Biochemist: A phenylalanine on a surface helix stands out at this site on our target, adenosylcobinamide kinase from Bacilli.

The target sequence is: METGKLTFITGGVRSGKSSYAEKAAIKLGQNLQANLHYIACGMPSDKEMTARIARHKEDRQNASVHWETWECPYHLHRIAKHFSKQDILVLDCVTTLLNNYLFDCNMDDPERVIDYLLTDIVSLQETSAALIVVSNEVTIGLPFEEPSIKKYQYILGNVHQAIVDQSDTAYLVENGIPICKKGAAQ

The starting minibinder, 87 residues long, is: MDMFDFFDLVRLFRDRMEEKGIKVLSLEPFGYRGVYAANFRLSKGVSGALIYRAEKDEWEVLAEKGDKKYEFKVRDIEEAIERVAEI

In silico complex, binder last:
Amino acid sequence: METGKLTFITGGVRSGKSSYAEKAAIKLGQNLQANLHYIACGMPSDKEMTARIARHKEDRQNASVHWETWECPYHLHRIAKHFSKQDILVLDCVTTLLNNYLFDCNMDDPERVIDYLLTDIVSLQETSAALIVVSNEVTIGLPFEEPSIKKYQYILGNVHQAIVDQSDTAYLVENGIPICKKGAAQ
Amino acid sequence: MDMFDFFDLVRLFRDRMEEKGIKVLSLEPFGYRGVYAANFRLSKGVSGALIYRAEKDEWEVLAEKGDKKYEFKVRDIEEAIERVAEI
């Protein structure tokens, strides 16, 4: 029994990272004749994520490619049992998932939060044919000293590093252009 | 103000910049233990951060354009929008 392929995709807002993730999943799905699943971590109060989910639903109705959509803010390991090696998953996104753990689950122990996030990702990877994980780059152009911000960056950095360590391929998307950072370009 | 209230204000910042013809190239909100921030990059060569400290109910904007650096304490998101747009 093989662990599913893991692809990690990062980039800033409007980098094209979500579009690239969707294209990669479609290509894998065609090659493997697999079902496509979009896992949205957005909370109902998040207007931008709500709009993105709505656009995905509209695109699925109008497109030739069928996606199942899962709205799951956190504890994603609980939905892992619904997947199999016939499934390709897109997780959108790690930073939203992290924010949900920090604020809705009242988890403020950094090591516990990291462990929960990684358990979610590993669980989805183990049950699927492929998992494509999307995350944001928290790009800091200006130096500032704020202990809470540094703690957030520490948590996210550790999560990203662990995902990259587990991944088969990793990409940074800038201005719509994917840059392979790990593995063979696809 | 909680994290989602802050995220709504950050999106207002984005929308207002775009209404003014300033494209938002990146905008990345985050937070931890009552300190919320959003990193931004704008089309006019301005980058920076919005910072809100809930304990003190304080807003701060850090920005730079070329070699110039800006630091503003602001009353609310509307003032942040105005000050950043003028850079």
């Amino acid at each position: 029994m093989e662990t599913g392929k893991l692809t990690f995709i990062t980039g800033g807002v409007r980098s094209g990272k979500s579009s690239y993730a969707e294209k990669a999943a479609i290509k894998l799905g065609q090659n493997l004749q697999a079902n496509l699943h979009y896992i949205a971590c957005g909370m109902p109060s998040d207007k931008e994520m709500t709009a993105r989910i709505a656009r995905h639903k509209e695109d699925r109705q109008n497109a030739s490619v069928h996606w199942e959509t899962w709205e799951c803010p956190y504890h994603l390991h609980r939905i892992a049992k619904h997947f199999s090696k016939q499934d390709i998953l897109v997780l959108d996104c790690v930073t939203t998932l992290l924010n949900n753990y920090l604020f809705d689950c009242n988890m403020d122990d950094p090591e516990r939060v990291i462990d929960y996030l990684l358990t979610d990702i590993v669980s989805l990877q183990e049950t699927s044919a492929a998992l494509i994980v999307v995350s944001n780059e928290v790009t800091i152009g200006l130096p500032f000293e704020e202990p809470s911000i540094k703690k957030y960056q520490y948590i996210l950095g550790n999560v990203h590093q662990a995902i990259v360590d587990q991944s088969d391929t990793a990409y940074l998307v800038e201005n719509g252009i994917p840059i392979c950072k790990k593995g063979a370009a696809q | 103000m909680d994290m989602f209230d802050f995220f709504d204000l950050v999106r207002l910042f984005r929308d207002r910049m775009e209404e003014k013809g300033i494209k938002v190239l990146s905008l990345e909100p985050f937070g931890y233990r009552g300190v919320y921030a959003a990193n931004f990059r704008l089309s006019k060569g301005v980058s920076g951060a919005l910072i809100y400290r809930a304990e003190k109910d304080e807003w701060e904007v850090l920005a730079e354009k070329g070699d110039k650096k800006y630091e503003f304490k602001v009353r609310d998101i509307e003032e942040a929008i105005e000050r950043v747009a003028e850079i």

Structural biologist: The structures and outcomes I describe are all computed rather than measured, so real binding may differ. The starting binder cannot be placed on the target with confidence.

Biochemist: What does F30W, in the binder's first strand, do?

Structural biologist: It ranks lower, so F30 stays. Neither version has a reliable placement, and contacts cannot explain the difference.

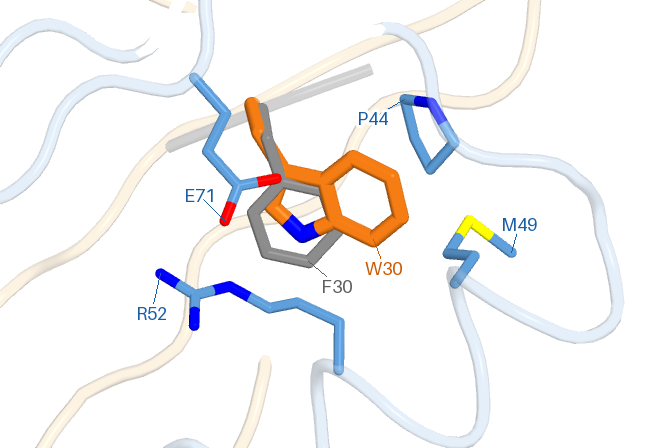
F30W near target P44, M49, R52 and E71, with the old binder laid onto the new pose, the old side chain gray, the new one orange and target residues blue. Dashes in these pictures mark polar contacts in a single prediction; a bond that most other predictions lack is treated as absent in the text.

Biochemist: And Y32M, on the same strand?

Structural biologist: That replacement is computed to be unfavorable and is dropped. It trades an aromatic ring for a flexible chain, but the complex remains too uncertain to interpret.

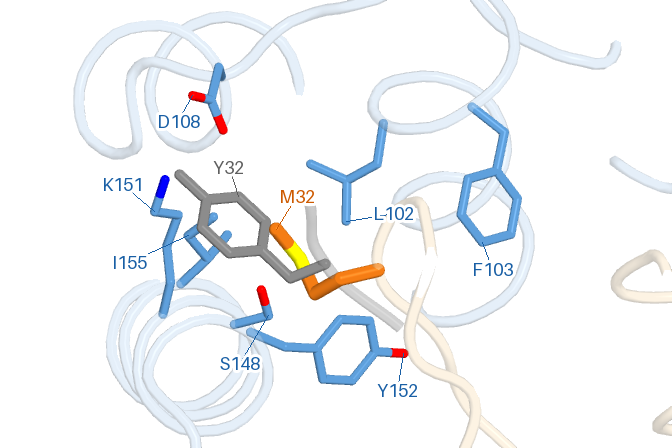
Y32M with target L102, D108, S148, K151 and I155.

Biochemist: What about M3Y/S26Q, in the first helix and first strand?

Structural biologist: This variant ranks higher and becomes the best design so far. The binder now has a credible placement, with its Y3 lying against target N99 and F103 and hydrogen bonding to N99. Tyrosine plausibly suits these neighbors by offering both a ring and a polar group. Binder Q26 makes no consistent contact, but the replacements come together, so neither gets sole credit.

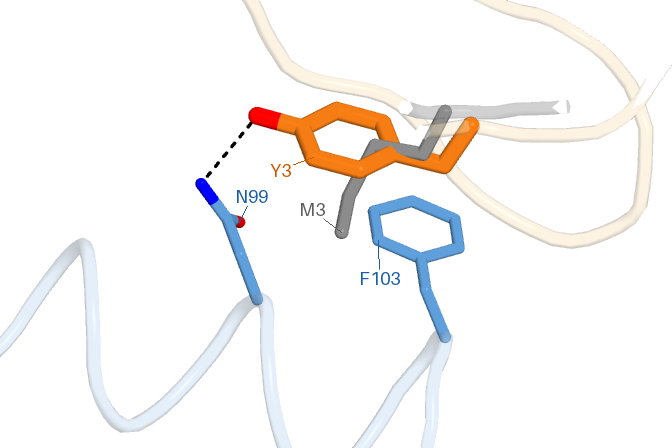
M3Y with target N99 and F103.

Biochemist: How does Y3M/E64V fare, changing the first helix and fourth strand?

Structural biologist: It is expected to be a weaker binder, so Y3 and E64 remain. It removes the tyrosine that meets target N99 and F103, along with the glutamate resting against target L142, and the placement becomes uncertain. Either loss could matter.

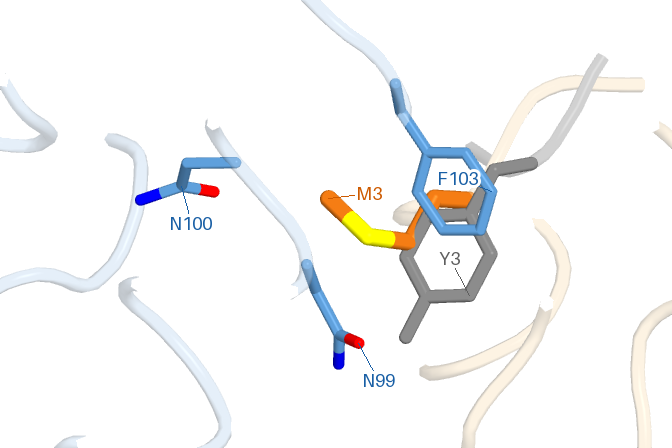
Y3M with target N99, N100 and F103.

Biochemist: What does F30W do with binder Y3 and Q26 present?

Structural biologist: It ranks far lower and is discarded. Binder F30 sits among target V138, I140, I149 and Y152, a largely hydrophobic patch. With tryptophan, no dependable complex emerges, perhaps because the larger ring does not fit.

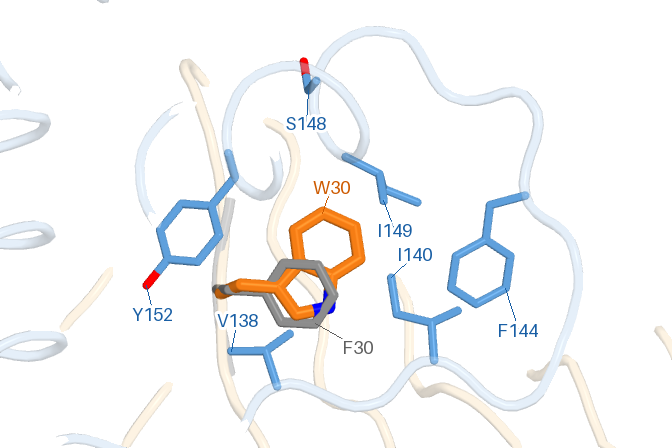
F30W with target V138, I140, I149 and Y152.

Biochemist: And F4V, in the first helix?

Structural biologist: It is computed to be unfavorable, so F4 is kept. That ring contacts target M43, which a short, branched valine may fail to reach. The variant's position is too uncertain to confirm this.

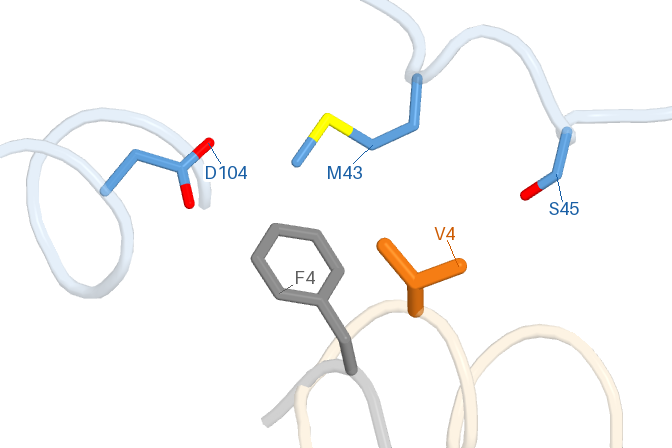
F4V with target M43, S45 and D104.

Biochemist: What happens with A49V, in the third strand?

Structural biologist: The variant is expected to be a stronger binder, and V49 is carried forward. Alanine has no lasting contact, whereas valine reaches target I140, so added hydrophobic packing is a likely explanation. Elsewhere, binder F4 gains contact with target F103, and binder Q26 hydrogen bonds to the backbone of target E137.

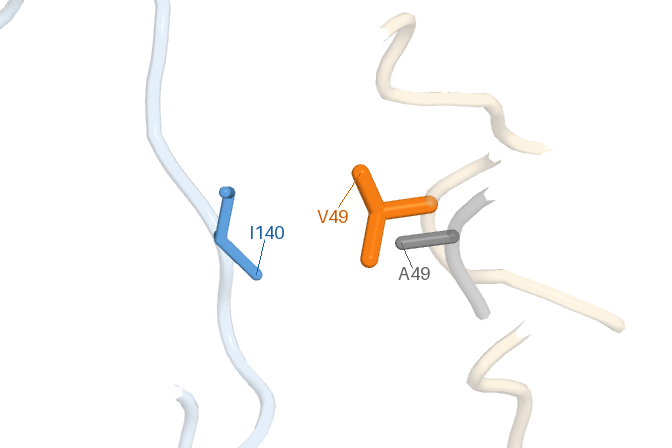
A49V with target I140.

Biochemist: How about F30M/N39F, across the first two strands?

Structural biologist: The ranking is essentially unchanged, and the pair is not adopted. Binder M30 keeps target I149 and Y152 and adds Q153, but gives up V138 and I140. Binder F39 trades asparagine's hydrogen bond to the target T139 backbone for packing against T139, F144 and I149. Binder R11 also gains contact with target D46, while binder Q26 loses its hydrogen bond. Gains and losses may cancel.

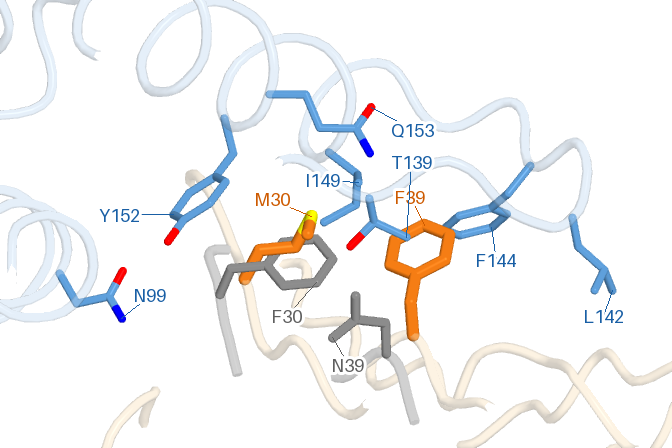
F30M/N39F with target T139, F144, I149, Y152 and Q153.

Biochemist: What does G31H/Y32E do in the first strand?

Structural biologist: It is computed to be strongly unfavorable, and neither replacement stays. Binder G31 only grazes target L102, F103 and Y152, but binder Y32 nestles against target L102, D108, S148, K151 and I155 and hydrogen bonds to the D108 backbone. The variant cannot be placed reliably. Glutamate might be repelled by target D108, or histidine might crowd the interface.

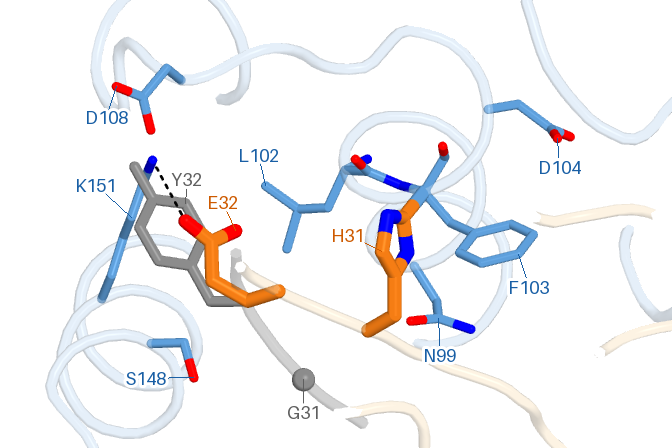
G31H/Y32E with target L102, F103, D108, S148 and K151.

Biochemist: And F4Y, back in the first helix?

Structural biologist: It ranks higher and joins the best design so far. At this stage binder F4 touches target F103 and D104, while Y4 touches target M43 and F103. Together with the valine result, this suggests that a large aromatic ring suits the position, though the contacts do not explain what the hydroxyl adds.

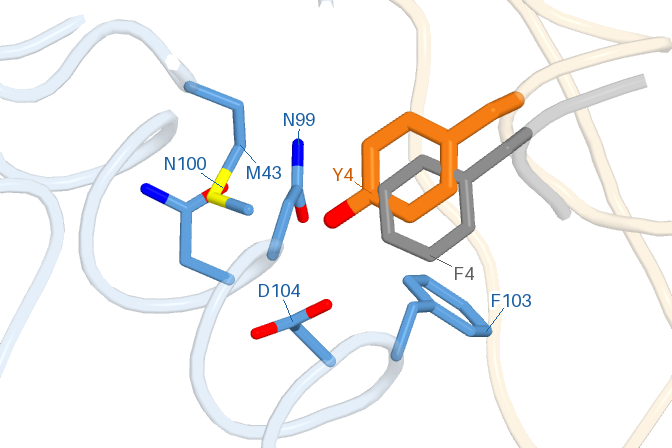
F4Y with target M43, F103 and D104.

Biochemist: What about G31P/Y32F?

Structural biologist: This is expected to be a much weaker binder and is set aside. The original pair lies around target L102, with binder Y32 hydrogen bonded to target D108 and S148, whereas the variant has no trustworthy placement. Proline may distort the strand, and phenylalanine lacks tyrosine's hydroxyl. Their effects cannot be separated.

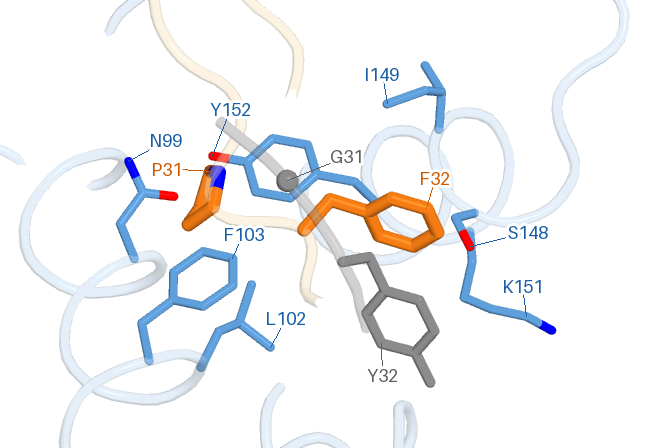
G31P/Y32F laid onto the earlier design's pose, with target L102, F103, S148, K151 and Y152.

Biochemist: How does F7I/G31V fare, in the first helix and first strand?

Structural biologist: It ranks far higher, and both replacements are kept. Binder position 7 only brushes target D46, before and after. Binder V31 packs against target N99 and F103, where glycine offers no side chain. Filling that space is a plausible explanation, although V31 is not tested alone. Meanwhile, binder Y4 gains packing with target S45 and D46 and a hydrogen bond to D104, and binder V35 and I51 lose contact with target I149 and F144, respectively.

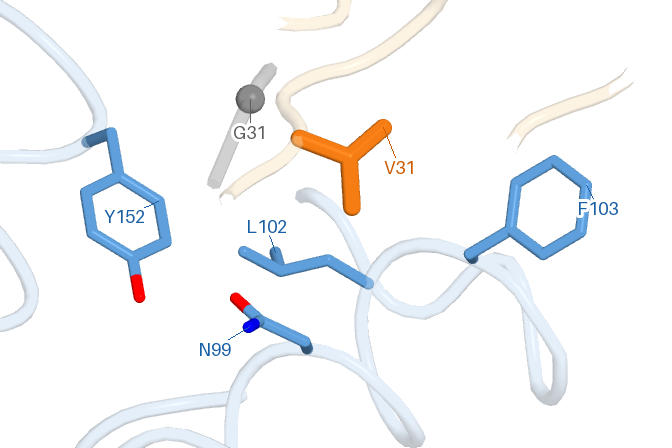
G31V with target N99, L102, F103 and Y152.

Biochemist: What does Y32M do in this setting?

Structural biologist: It is computed to be unfavorable, so Y32 stays. Methionine still meets target L102, S148, K151 and I155, but loses both the packing against D108 and the hydrogen bond to its backbone. Binder R33 also comes against target K151, bringing positive charges together. Hydrophobic contact alone seems not to replace tyrosine here.

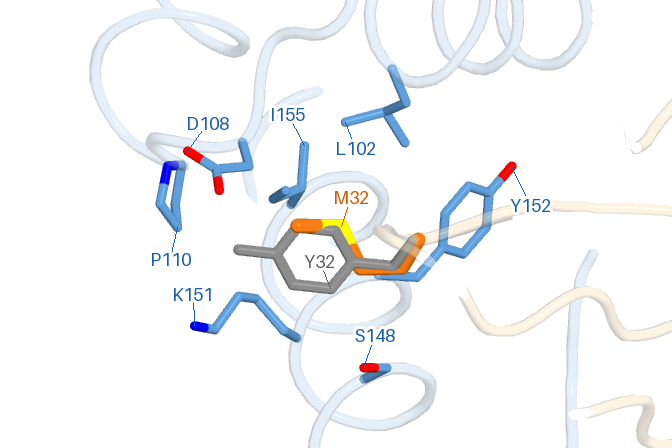
Y32M with target L102, D108, S148, K151 and I155.

Biochemist: And I7K/V31I?

Structural biologist: The pair ranks lower and is not retained. Binder K7 turns a glancing contact with target D46 into a salt bridge, and binder I31 keeps valine's partners, target N99 and F103. Binder D8 gains a salt bridge to target K47, and binder E28 a hydrogen bond to target T95. However, binder R11 loses its salt bridge to target D46 and its packing against E48, and binder Y36 leaves target F103. Lysine may simply displace arginine, or isoleucine may crowd its neighbors.

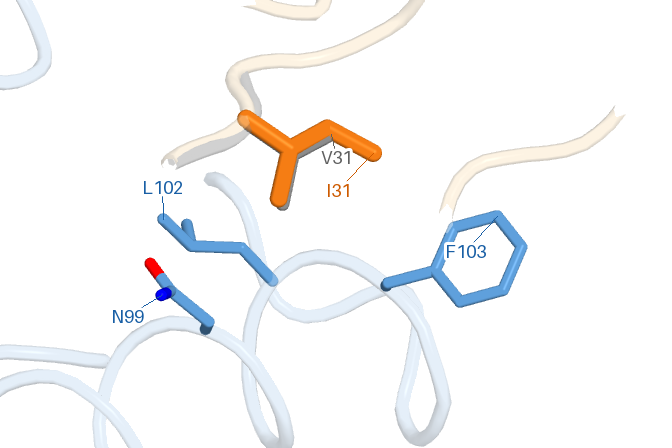
V31I with target N99, L102 and F103.

Biochemist: What happens with L62I, in the fourth strand?

Structural biologist: It ranks about the same, so L62 remains. Both side chains rest against target F144, which appears to tolerate either shape.

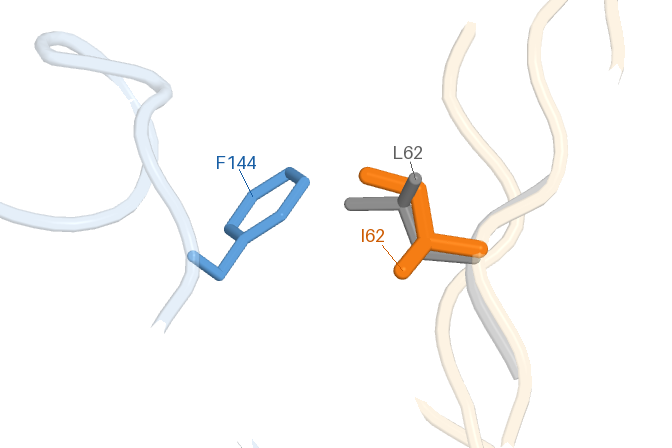
L62I with target F144.

Biochemist: Which design comes out on top?

Structural biologist: The one carrying M3Y/F4Y/F7I/S26Q/G31V/A49V. It ranks far above the start and has a confidently predicted interface.

Its sequence is: MDYYDFIDLVRLFRDRMEEKGIKVLQLEPFVYRGVYAANFRLSKGVSGVLIYRAEKDEWEVLAEKGDKKYEFKVRDIEEAIERVAEI

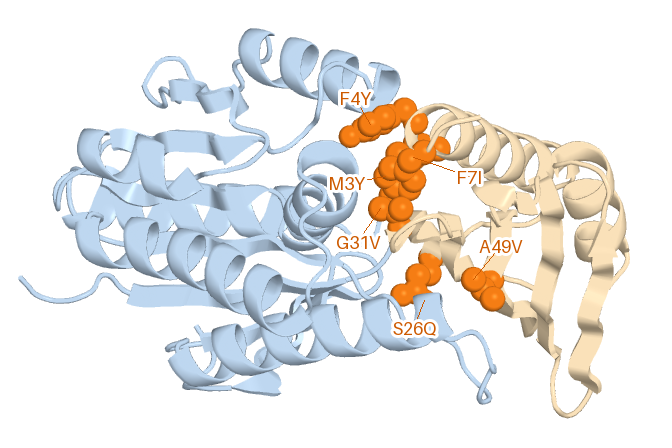
The whole final complex, with the target pale blue, the binder pale orange and side chains that differ from the start as orange spheres.

Biochemist: So what does this target want from a binder?

Structural biologist: The predictions favor surrounding target F103, that helix phenylalanine, with binder Y3, Y4, Y36 and a compact V31. Tyrosines at binder positions 3, 4 and 32 combine packing with hydrogen bonds, to target N99, D104 and the D108 backbone, respectively.

They also favor hydrophobic side chains across the binder's sheet: F30 against target V138, I149 and Y152, valine at binder position 49 against target I140, and leucine or isoleucine at 62 against target F144. Salt bridges complete the modelled interface, including binder R11 with target D46 and E48, binder E18 with target R14, and binder R53 with target E146, though no variant replaces those residues.

The predictions disfavor tryptophan at binder position 30, valine at 4 and methionine at 32. Histidine or proline at 31 is suspect, but each appears only alongside the loss of Y32. Extra salt bridges also deserve caution when they come at the cost of existing contacts.